Minibinder design against membrane-bound lytic murein transglycosylase C

The target was membrane-bound lytic murein transglycosylase C from Pseudomonadota.

Target sequence: MLALPGAAIAGNQKEEALADSVRLALANAIKDPAPPSPTFRNDADRQRYQLWLATMSARLQRKLPDDQTRNEFLATAWYEARRAGLDPGLVLGLIQVESAYRKYAVSIAGARGYMQVMPFWTNVIGDRNRSALFHMQTNLRYGCAILRMYLDMEGGNLYLALGRYNGSRGRPDYPNAVLKAWNNWK

Starting binder sequence: MSEKFELPNSGRLSEKMKQFIYELAEKSKSFEEFLKAFKEFLGNPKDYGITEDDLKELYKRVSQ

Modelled complex:
Amino acid sequence: MLALPGAAIAGNQKEEALADSVRLALANAIKDPAPPSPTFRNDADRQRYQLWLATMSARLQRKLPDDQTRNEFLATAWYEARRAGLDPGLVLGLIQVESAYRKYAVSIAGARGYMQVMPFWTNVIGDRNRSALFHMQTNLRYGCAILRMYLDMEGGNLYLALGRYNGSRGRPDYPNAVLKAWNNWK
Amino acid sequence: MSEKFELPNSGRLSEKMKQFIYELAEKSKSFEEFLKAFKEFLGNPKDYGITEDDLKELYKRVSQ
């Protein structure tokens, strides 16, 4: 079967062959039953998290005006970003660019939700449940795991990893947009 | 046509209704099947501020 010439990759991410060990590591990360519950080494870290949460909540109020939705989203984004070894502010900046915080956003190519995850990822590393990508935690878990994988593939080079995330590796527009957006969430 | 699409938010769709509609669109084998099921379970789309074109666009994007 031939791929359609000129088919749009409007969902940003490209399906690439993965080494079996990378695919397995990602599949395990996606299915890990760990709940989105933050833990803290000490009270100072808890207080920094609480300040971060309050600060980001105030900044996000216009985009997510419902208090419960906004705070659940921020707590989940913090958890999944930290679980993937990512800065939560970076993840918020990426979400700003990808969906503008729209849980039900879907691109022309079918990329879904907050982090615009392409549904093929559910086949590659998940349980083939593509509609779950509209669920908040599932979307953030996939997006963070995928970005972490791209960071590892690029030896920690965030600029190139962001390019991989949207299918434009080496081009400046998308990484620059995400890094600029990240300033709003520092 | 926006690069990122979502159903219009008229305030008449709860979270559970949105989840149902999006899953129904994804699971349907054709737009005709999706529209028929939508009407059977939820009634007339315009009662929710949704056009048939909105449903067609949703189906197109999630059925790939």

All structures and binding effects described here were predicted by computation, and none was measured.

The first variant changed leucine 58 to isoleucine and arginine 61 to valine, both in helix 3. Compared with the template (the best design so far, here the starting binder), it showed a large loss of predicted affinity. Leu58 had only grazed target Val106, whereas Arg61 had hydrogen-bonded to that residue's backbone and lain along target Val106, Ser107 and Ile108. Valine lacks arginine's reach and side-chain hydrogen-bond donors, although either substitution could have been responsible. No reliable bound structure emerged, and the template was kept.

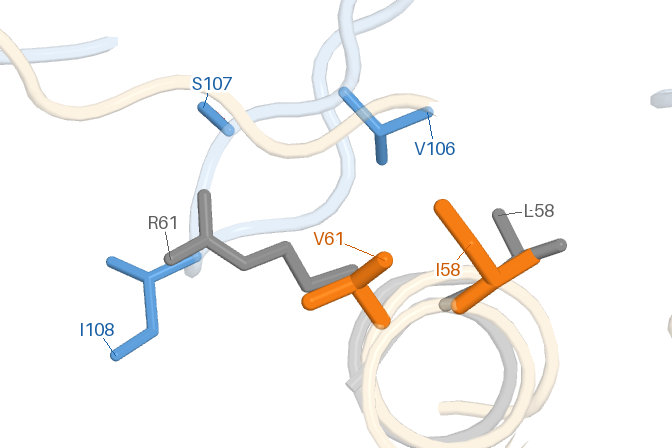
Arginine 61 to valine and leucine 58 to isoleucine, with old side chains in gray, new ones in orange, and target Val106, Ser107 and Ile108 in blue. Throughout, dashed lines are the polar contacts of just the one model drawn; the text counts only contacts that most of the models share.

Changing glutamate 6 to asparagine, in the binder's N-terminal loop, was expected to weaken binding greatly. Glu6 had rested against target Arg102 and Tyr104. Asparagine is shorter and neutral, so it probably gave up both contact and attraction to the arginine. The variant could not be placed on the target with confidence and was dropped.

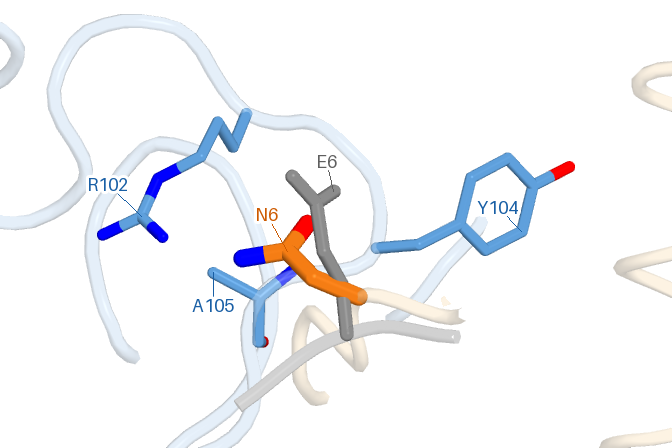
Glutamate 6 to asparagine, overlaid on the template's bound position near target Arg102, Tyr104 and Ala105.

Our model estimated that glutamate 3 to asparagine, together with glutamate 15 to lysine, sharply diminished binding. In the loop, Glu3 had made a backbone-to-backbone hydrogen bond with target Ile108, which asparagine could in principle retain. In helix 1, Glu15 had formed a salt bridge with target Lys103 and a hydrogen bond with target Tyr104. Repulsion between the two lysines was a plausible cause, but there was no dependable structure to confirm it. Neither substitution was kept.

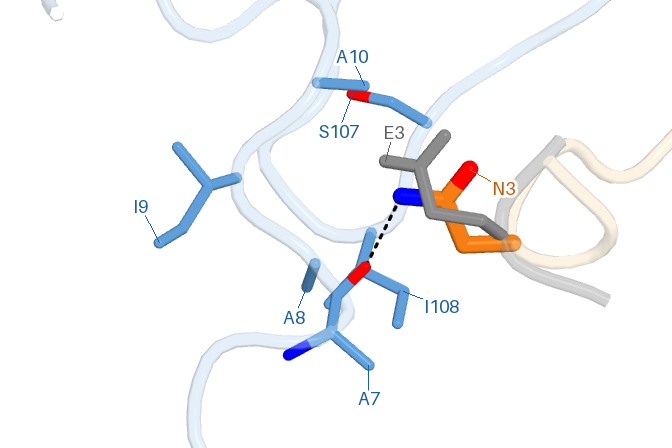
Glutamate 3 to asparagine, near target Ile9, Ala10, Ser107 and Ile108.

With glutamate 6 changed to leucine and glutamate 26 to glutamine, the design was predicted to be a far inferior binder. Glu26, in helix 1, had formed a salt bridge with target Arg112, touched target Arg130 and Ser131, and hydrogen-bonded to that serine's backbone. Glutamine preserves the shape but not the charge, and Leu6 removed another acid beside target Arg102. Weaker attraction to these arginines may explain why no clear binding mode was found. The template stayed as it was.

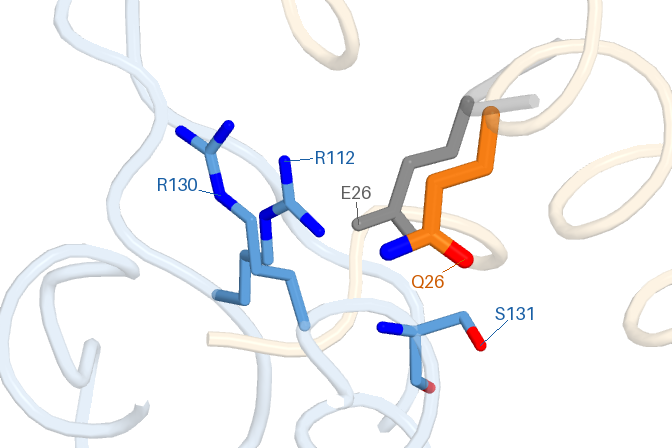
Glutamate 26 to glutamine, superimposed on the template complex beside target Arg112, Arg130 and Ser131.

For glutamate 26 to arginine with glutamine 64 to tyrosine, the affinity prediction was a steep decline from the template. Arg26 put a positive charge where an acid had paired with target Arg112, which would be expected to cause repulsion. The binder's C-terminal Gln64 had hydrogen-bonded to the backbone of target Ile108 and, through its own backbone, to target Arg130. With no trustworthy model of the complex, the tyrosine's share in the loss was unclear. Both substitutions were discarded.

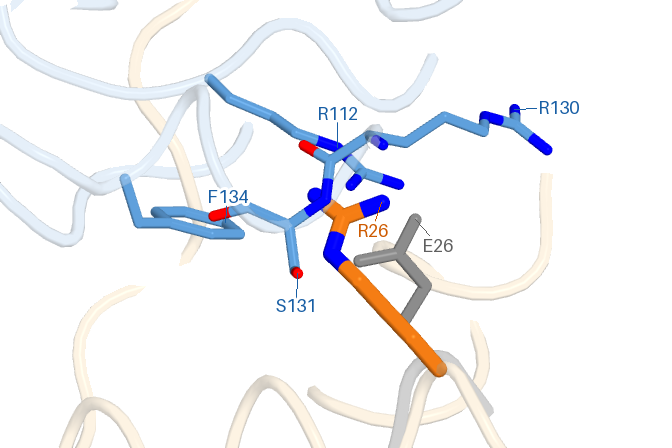
Glutamate 26 to arginine, overlaid on the template complex near target Arg112, Arg130, Ser131 and Phe134.

In comparison to the template, the binder carrying glutamate 6 to proline showed a large loss of computed affinity. Proline offers no charge to target Arg102, and its ring restricts the backbone right beside binder Phe5, which had made a main-chain hydrogen bond with target Val106. Since asparagine had also fared poorly here, loss of the glutamate was the simpler explanation. The variant had no well-defined place on the target and was set aside.

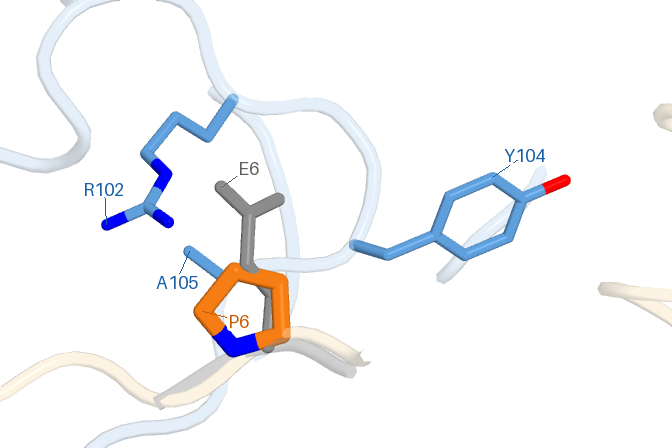
Glutamate 6 to proline, beside target Arg102, Tyr104 and Ala105.

Lysine 4 to histidine, combined with glutamate 23 to tyrosine, was expected to weaken binding severely. From the loop, Lys4 had run past target Ser107 and Gln116 and hydrogen-bonded to the backbone of target Glu98, a distance histidine may not span. Glu23, in helix 1, had touched target Ser131, where an aromatic ring might fit poorly. The modelled complex was too uncertain to distinguish these possibilities, and the template was retained.

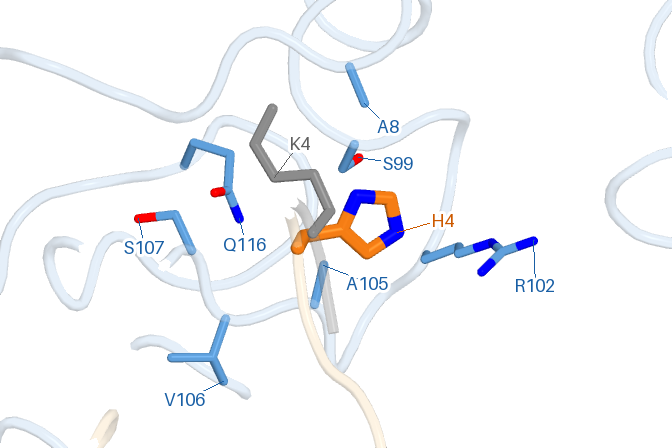
Lysine 4 to histidine, among target Ser99, Arg102, Ser107 and Gln116.

Our model estimated that glutamine 19 to tyrosine, in helix 1, boosted binding. Gln19 had only brushed target Lys103 and Tyr104. Tyr19 lay against target Ser131 and Phe134 and hydrogen-bonded to the serine's backbone, suggesting that a ring with a polar tip suited this underused site. Nearby, binder Glu15 gained packing against target Lys103, while binder Glu26 lost its packing against target Ser131. This variant became the template.

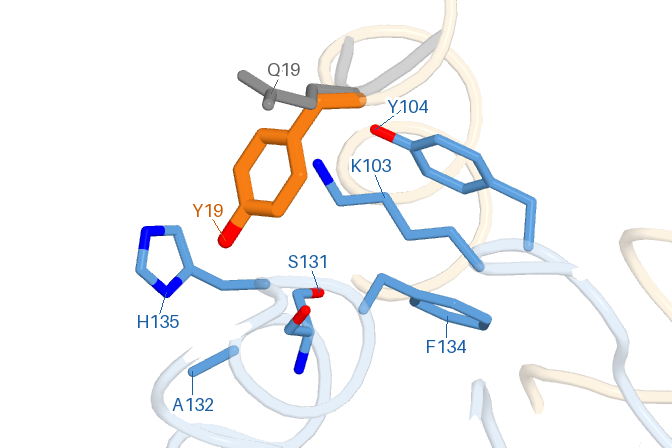
Glutamine 19 to tyrosine, with target Lys103, Tyr104, Ser131, Phe134 and His135.

With lysine 18 changed to arginine and glutamate 23 to leucine, the design was modelled as a much poorer binder. These helix 1 residues had leaned on target Tyr104 and Ser131, respectively. Arginine keeps the charge but has a broader tip, and leucine replaces an acid with a hydrophobic group beside a polar residue. Either might have disturbed the fit, but no convincing complex was obtained to show how. Neither was carried forward.

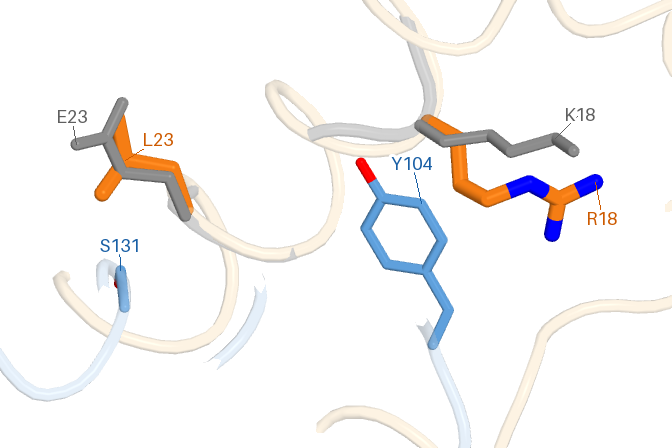
Glutamate 23 to leucine and lysine 18 to arginine, superimposed on the template complex beside target Tyr104 and Ser131.

The affinity prediction for glutamate 15 to glutamine with glutamate 26 to arginine was a large decline from the template. There, Glu15 had formed a salt bridge with target Lys103, and Glu26 with both target Arg112 and Arg130. Neutralizing one acid and reversing the other probably spoiled the charge match at both sites. The binder's placement became uncertain, and the variant was rejected.

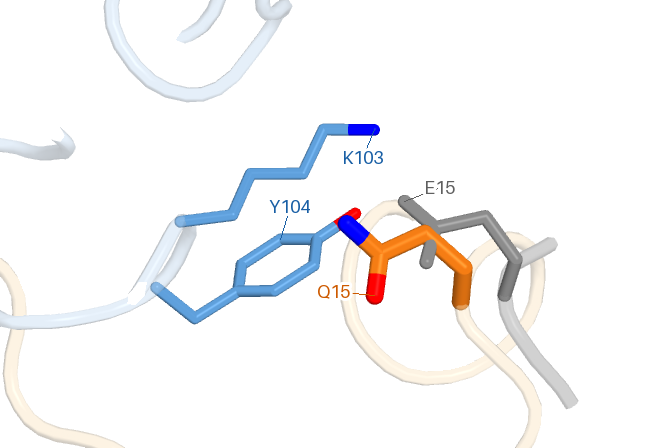
Glutamate 15 to glutamine, overlaid on the template complex next to target Lys103 and Tyr104.

Relative to the template, the binder carrying glutamate 15 to phenylalanine and glutamate 26 to phenylalanine showed a large drop in predicted affinity. Aromatic rings can lie against lysine and arginine, but here they apparently could not replace the salt bridges to target Lys103, Arg112 and Arg130. No credible bound arrangement was found, and the template was unchanged.

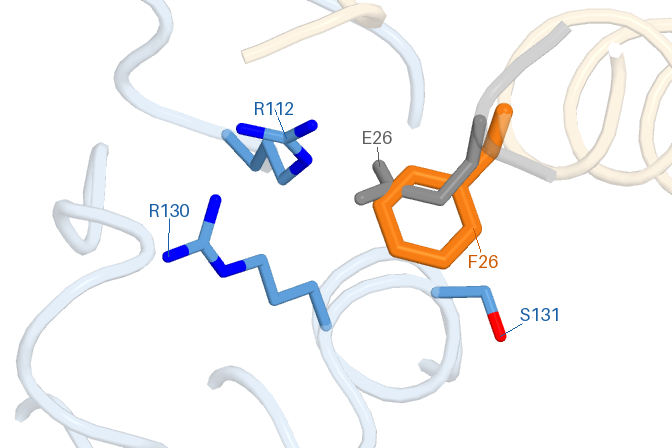
Glutamate 26 to phenylalanine, near target Arg112, Arg130 and Ser131.

Glutamate 23 to methionine, paired with valine 62 to tryptophan, was expected to weaken binding greatly. Val62, in helix 3, had sat against target Phe134 while its backbone hydrogen-bonded to target Arg112. The variant was modelled in a different position, with Met23 against target Val22, Met149 and Met153 instead of Ser131, and Trp62 making no lasting contact. Tryptophan may have been too large for the valine's site, or methionine may have favored the other, hydrophobic patch. The pair was not adopted.

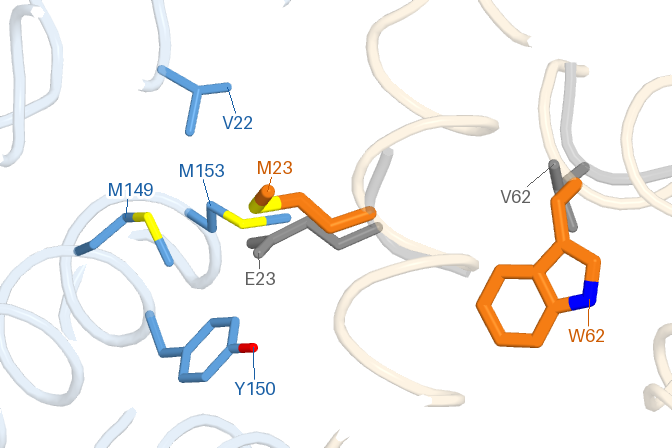
Glutamate 23 to methionine and valine 62 to tryptophan, with the template overlaid on the variant's bound position near target Val22, Met149, Tyr150 and Met153.

Our model estimated that glutamate 26 to aspartate, together with glutamate 40 to lysine, strengthened binding. Asp26 kept the salt bridge to target Arg112 and traded contact with target Arg130 for hydrogen bonds to the side chain and backbone of target Ser131. Binder Tyr19 gained a backbone hydrogen bond to target Tyr104 and contact with target His135, and the backbone of binder Val62 bonded to target Arg130. The shorter acid may have let helix 1 seat better. Position 40, in helix 2, had no persistent target contact before or after, but an indirect contribution could not be excluded. Both substitutions entered the template.

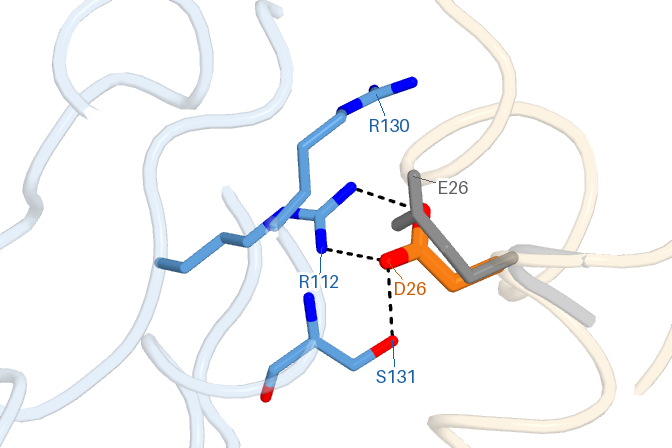
Glutamate 26 to aspartate, beside target Arg112, Arg130 and Ser131.

With glutamate 3 changed to tyrosine and aspartate 26 to tryptophan, the design was predicted to be a far weaker binder. Tyr3 touched target Gly6 and Ala10 and hydrogen-bonded to the backbone of target Ile9 and Ala10, but the main-chain bond to target Ile108 was gone. Trp26 merely rested on target Ser131, without the aspartate's salt bridge or hydrogen bonds. Binder Lys4 gained a backbone hydrogen bond to target Arg102, while binder Tyr19 and Val62 lost theirs to target Tyr104 and Arg130. The new contacts apparently did not repay those lost, and the variant was dropped.

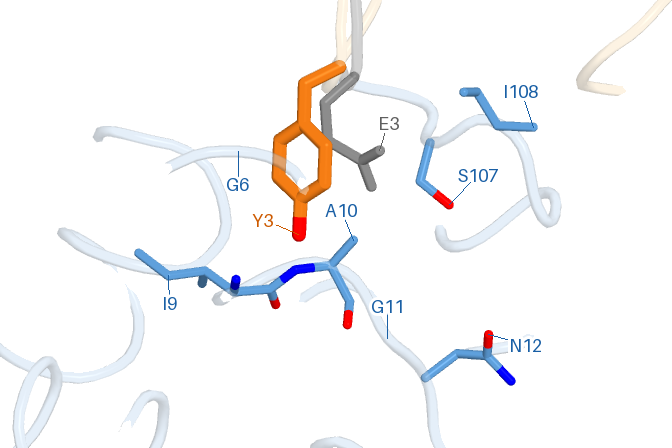
Glutamate 3 to tyrosine, with target Gly6, Ile9, Ala10 and Ile108.

For aspartate 26 to arginine with arginine 61 to valine, the affinity prediction was a sharp decline from the template. Arg26 replaced the acid that had held target Arg112 and Ser131, probably introducing repulsion. Val61 could not reproduce the arginine's hydrogen bond to the backbone of target Val106. No reliable complex was available to separate these effects, and neither substitution was kept.

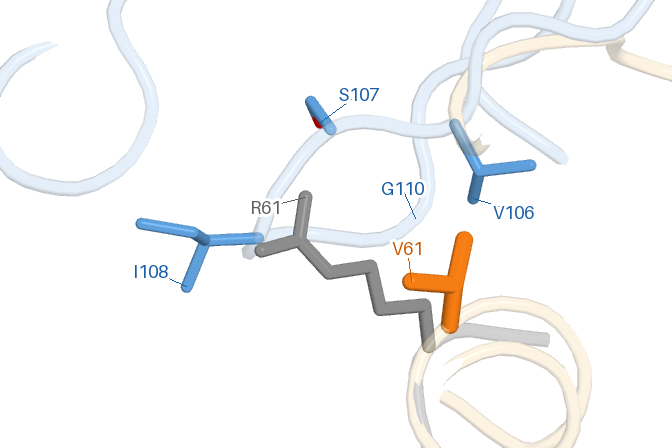
Arginine 61 to valine, overlaid on the template complex near target Val106, Ser107, Ile108 and Gly110.

Compared with the template, the binder carrying tyrosine 19 to glutamine and aspartate 26 to glutamate showed a large loss of predicted affinity. These reversions left Lys40 as the only difference from the starting binder. Gln19 scarcely reached target Tyr104 and lost the tyrosine's contacts with target Ser131, Phe134 and His135. Glu26 paired with target Arg112 and Arg130 but made no bonds to the serine. The binder shifted, separating its Glu23 from target Ser131 and its Gln64 from target Ala109. Lys40 alone thus seemed unable to sustain the earlier gains, and the template was kept.

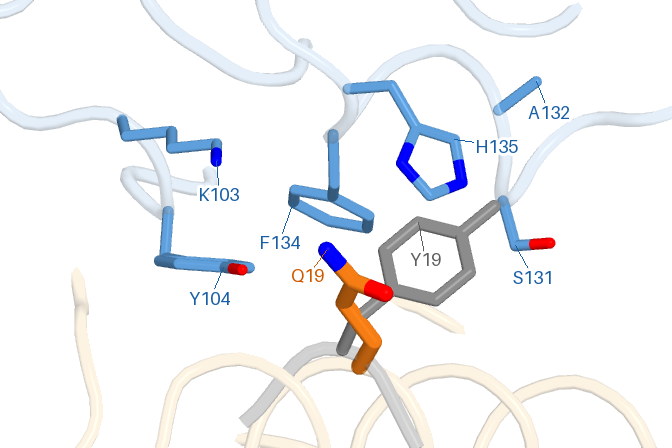
Tyrosine 19 to glutamine, with target Lys103, Tyr104, Ser131, Phe134 and His135.

Methionine 17 to glutamine in helix 1, together with phenylalanine 41 to glutamate in helix 2, was expected to improve binding. Neither position had a lasting target contact before or after, so the contacts did not explain the gain. Exchanging two hydrophobic side chains for polar ones may have altered how the binder's own helices packed. Both substitutions were carried forward.

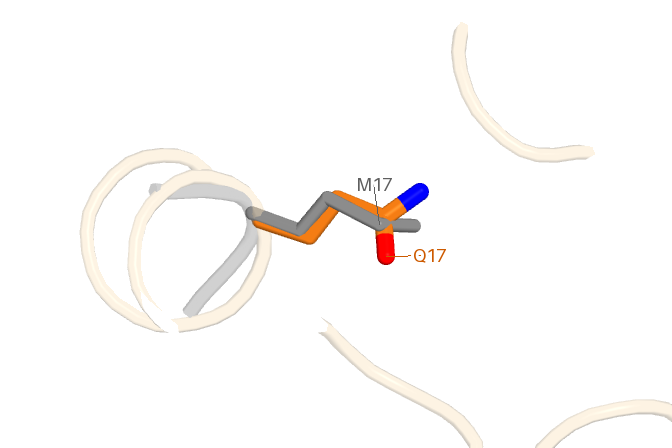
Methionine 17 to glutamine, with no target residue near enough to be shown.

That last variant was the best design overall and was predicted to bind far better than the starting binder. It differed from the start by Gln17, Tyr19, Asp26, Lys40 and Glu41, and its interface was modelled with confidence.

Final binder sequence: MSEKFELPNSGRLSEKQKYFIYELADKSKSFEEFLKAFKKELGNPKDYGITEDDLKELYKRVSQ

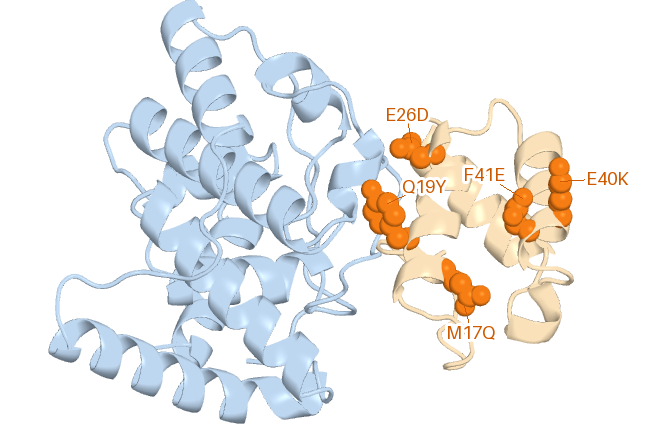
The final complex, with the target in pale blue, the binder in pale orange, and side chains that differ from the start as orange spheres.

The predictions favored a binder that met this target's basic residues with acids: Glu6 for target Arg102, Glu15 for target Lys103, and Asp26 for target Arg112 and Arg130, with that short acid also hydrogen-bonding to target Ser131. They also favored tyrosine at binder position 19, against target Ser131 and Phe134 and near binder Tyr22, which lay on target Tyr104 and Phe134. Around these, the binder kept the backbone bonds of Glu3 and Phe5, the long basic side chains of Lys4, Lys18 and Arg61, polar Glu23 and Gln64, and compact Val62, although none of those was tested alone. The predictions argued against neutralizing or reversing the interface acids, or exchanging them for hydrophobic or aromatic residues. On the weaker evidence of paired substitutions, they also argued against shortening Arg61 or enlarging Val62.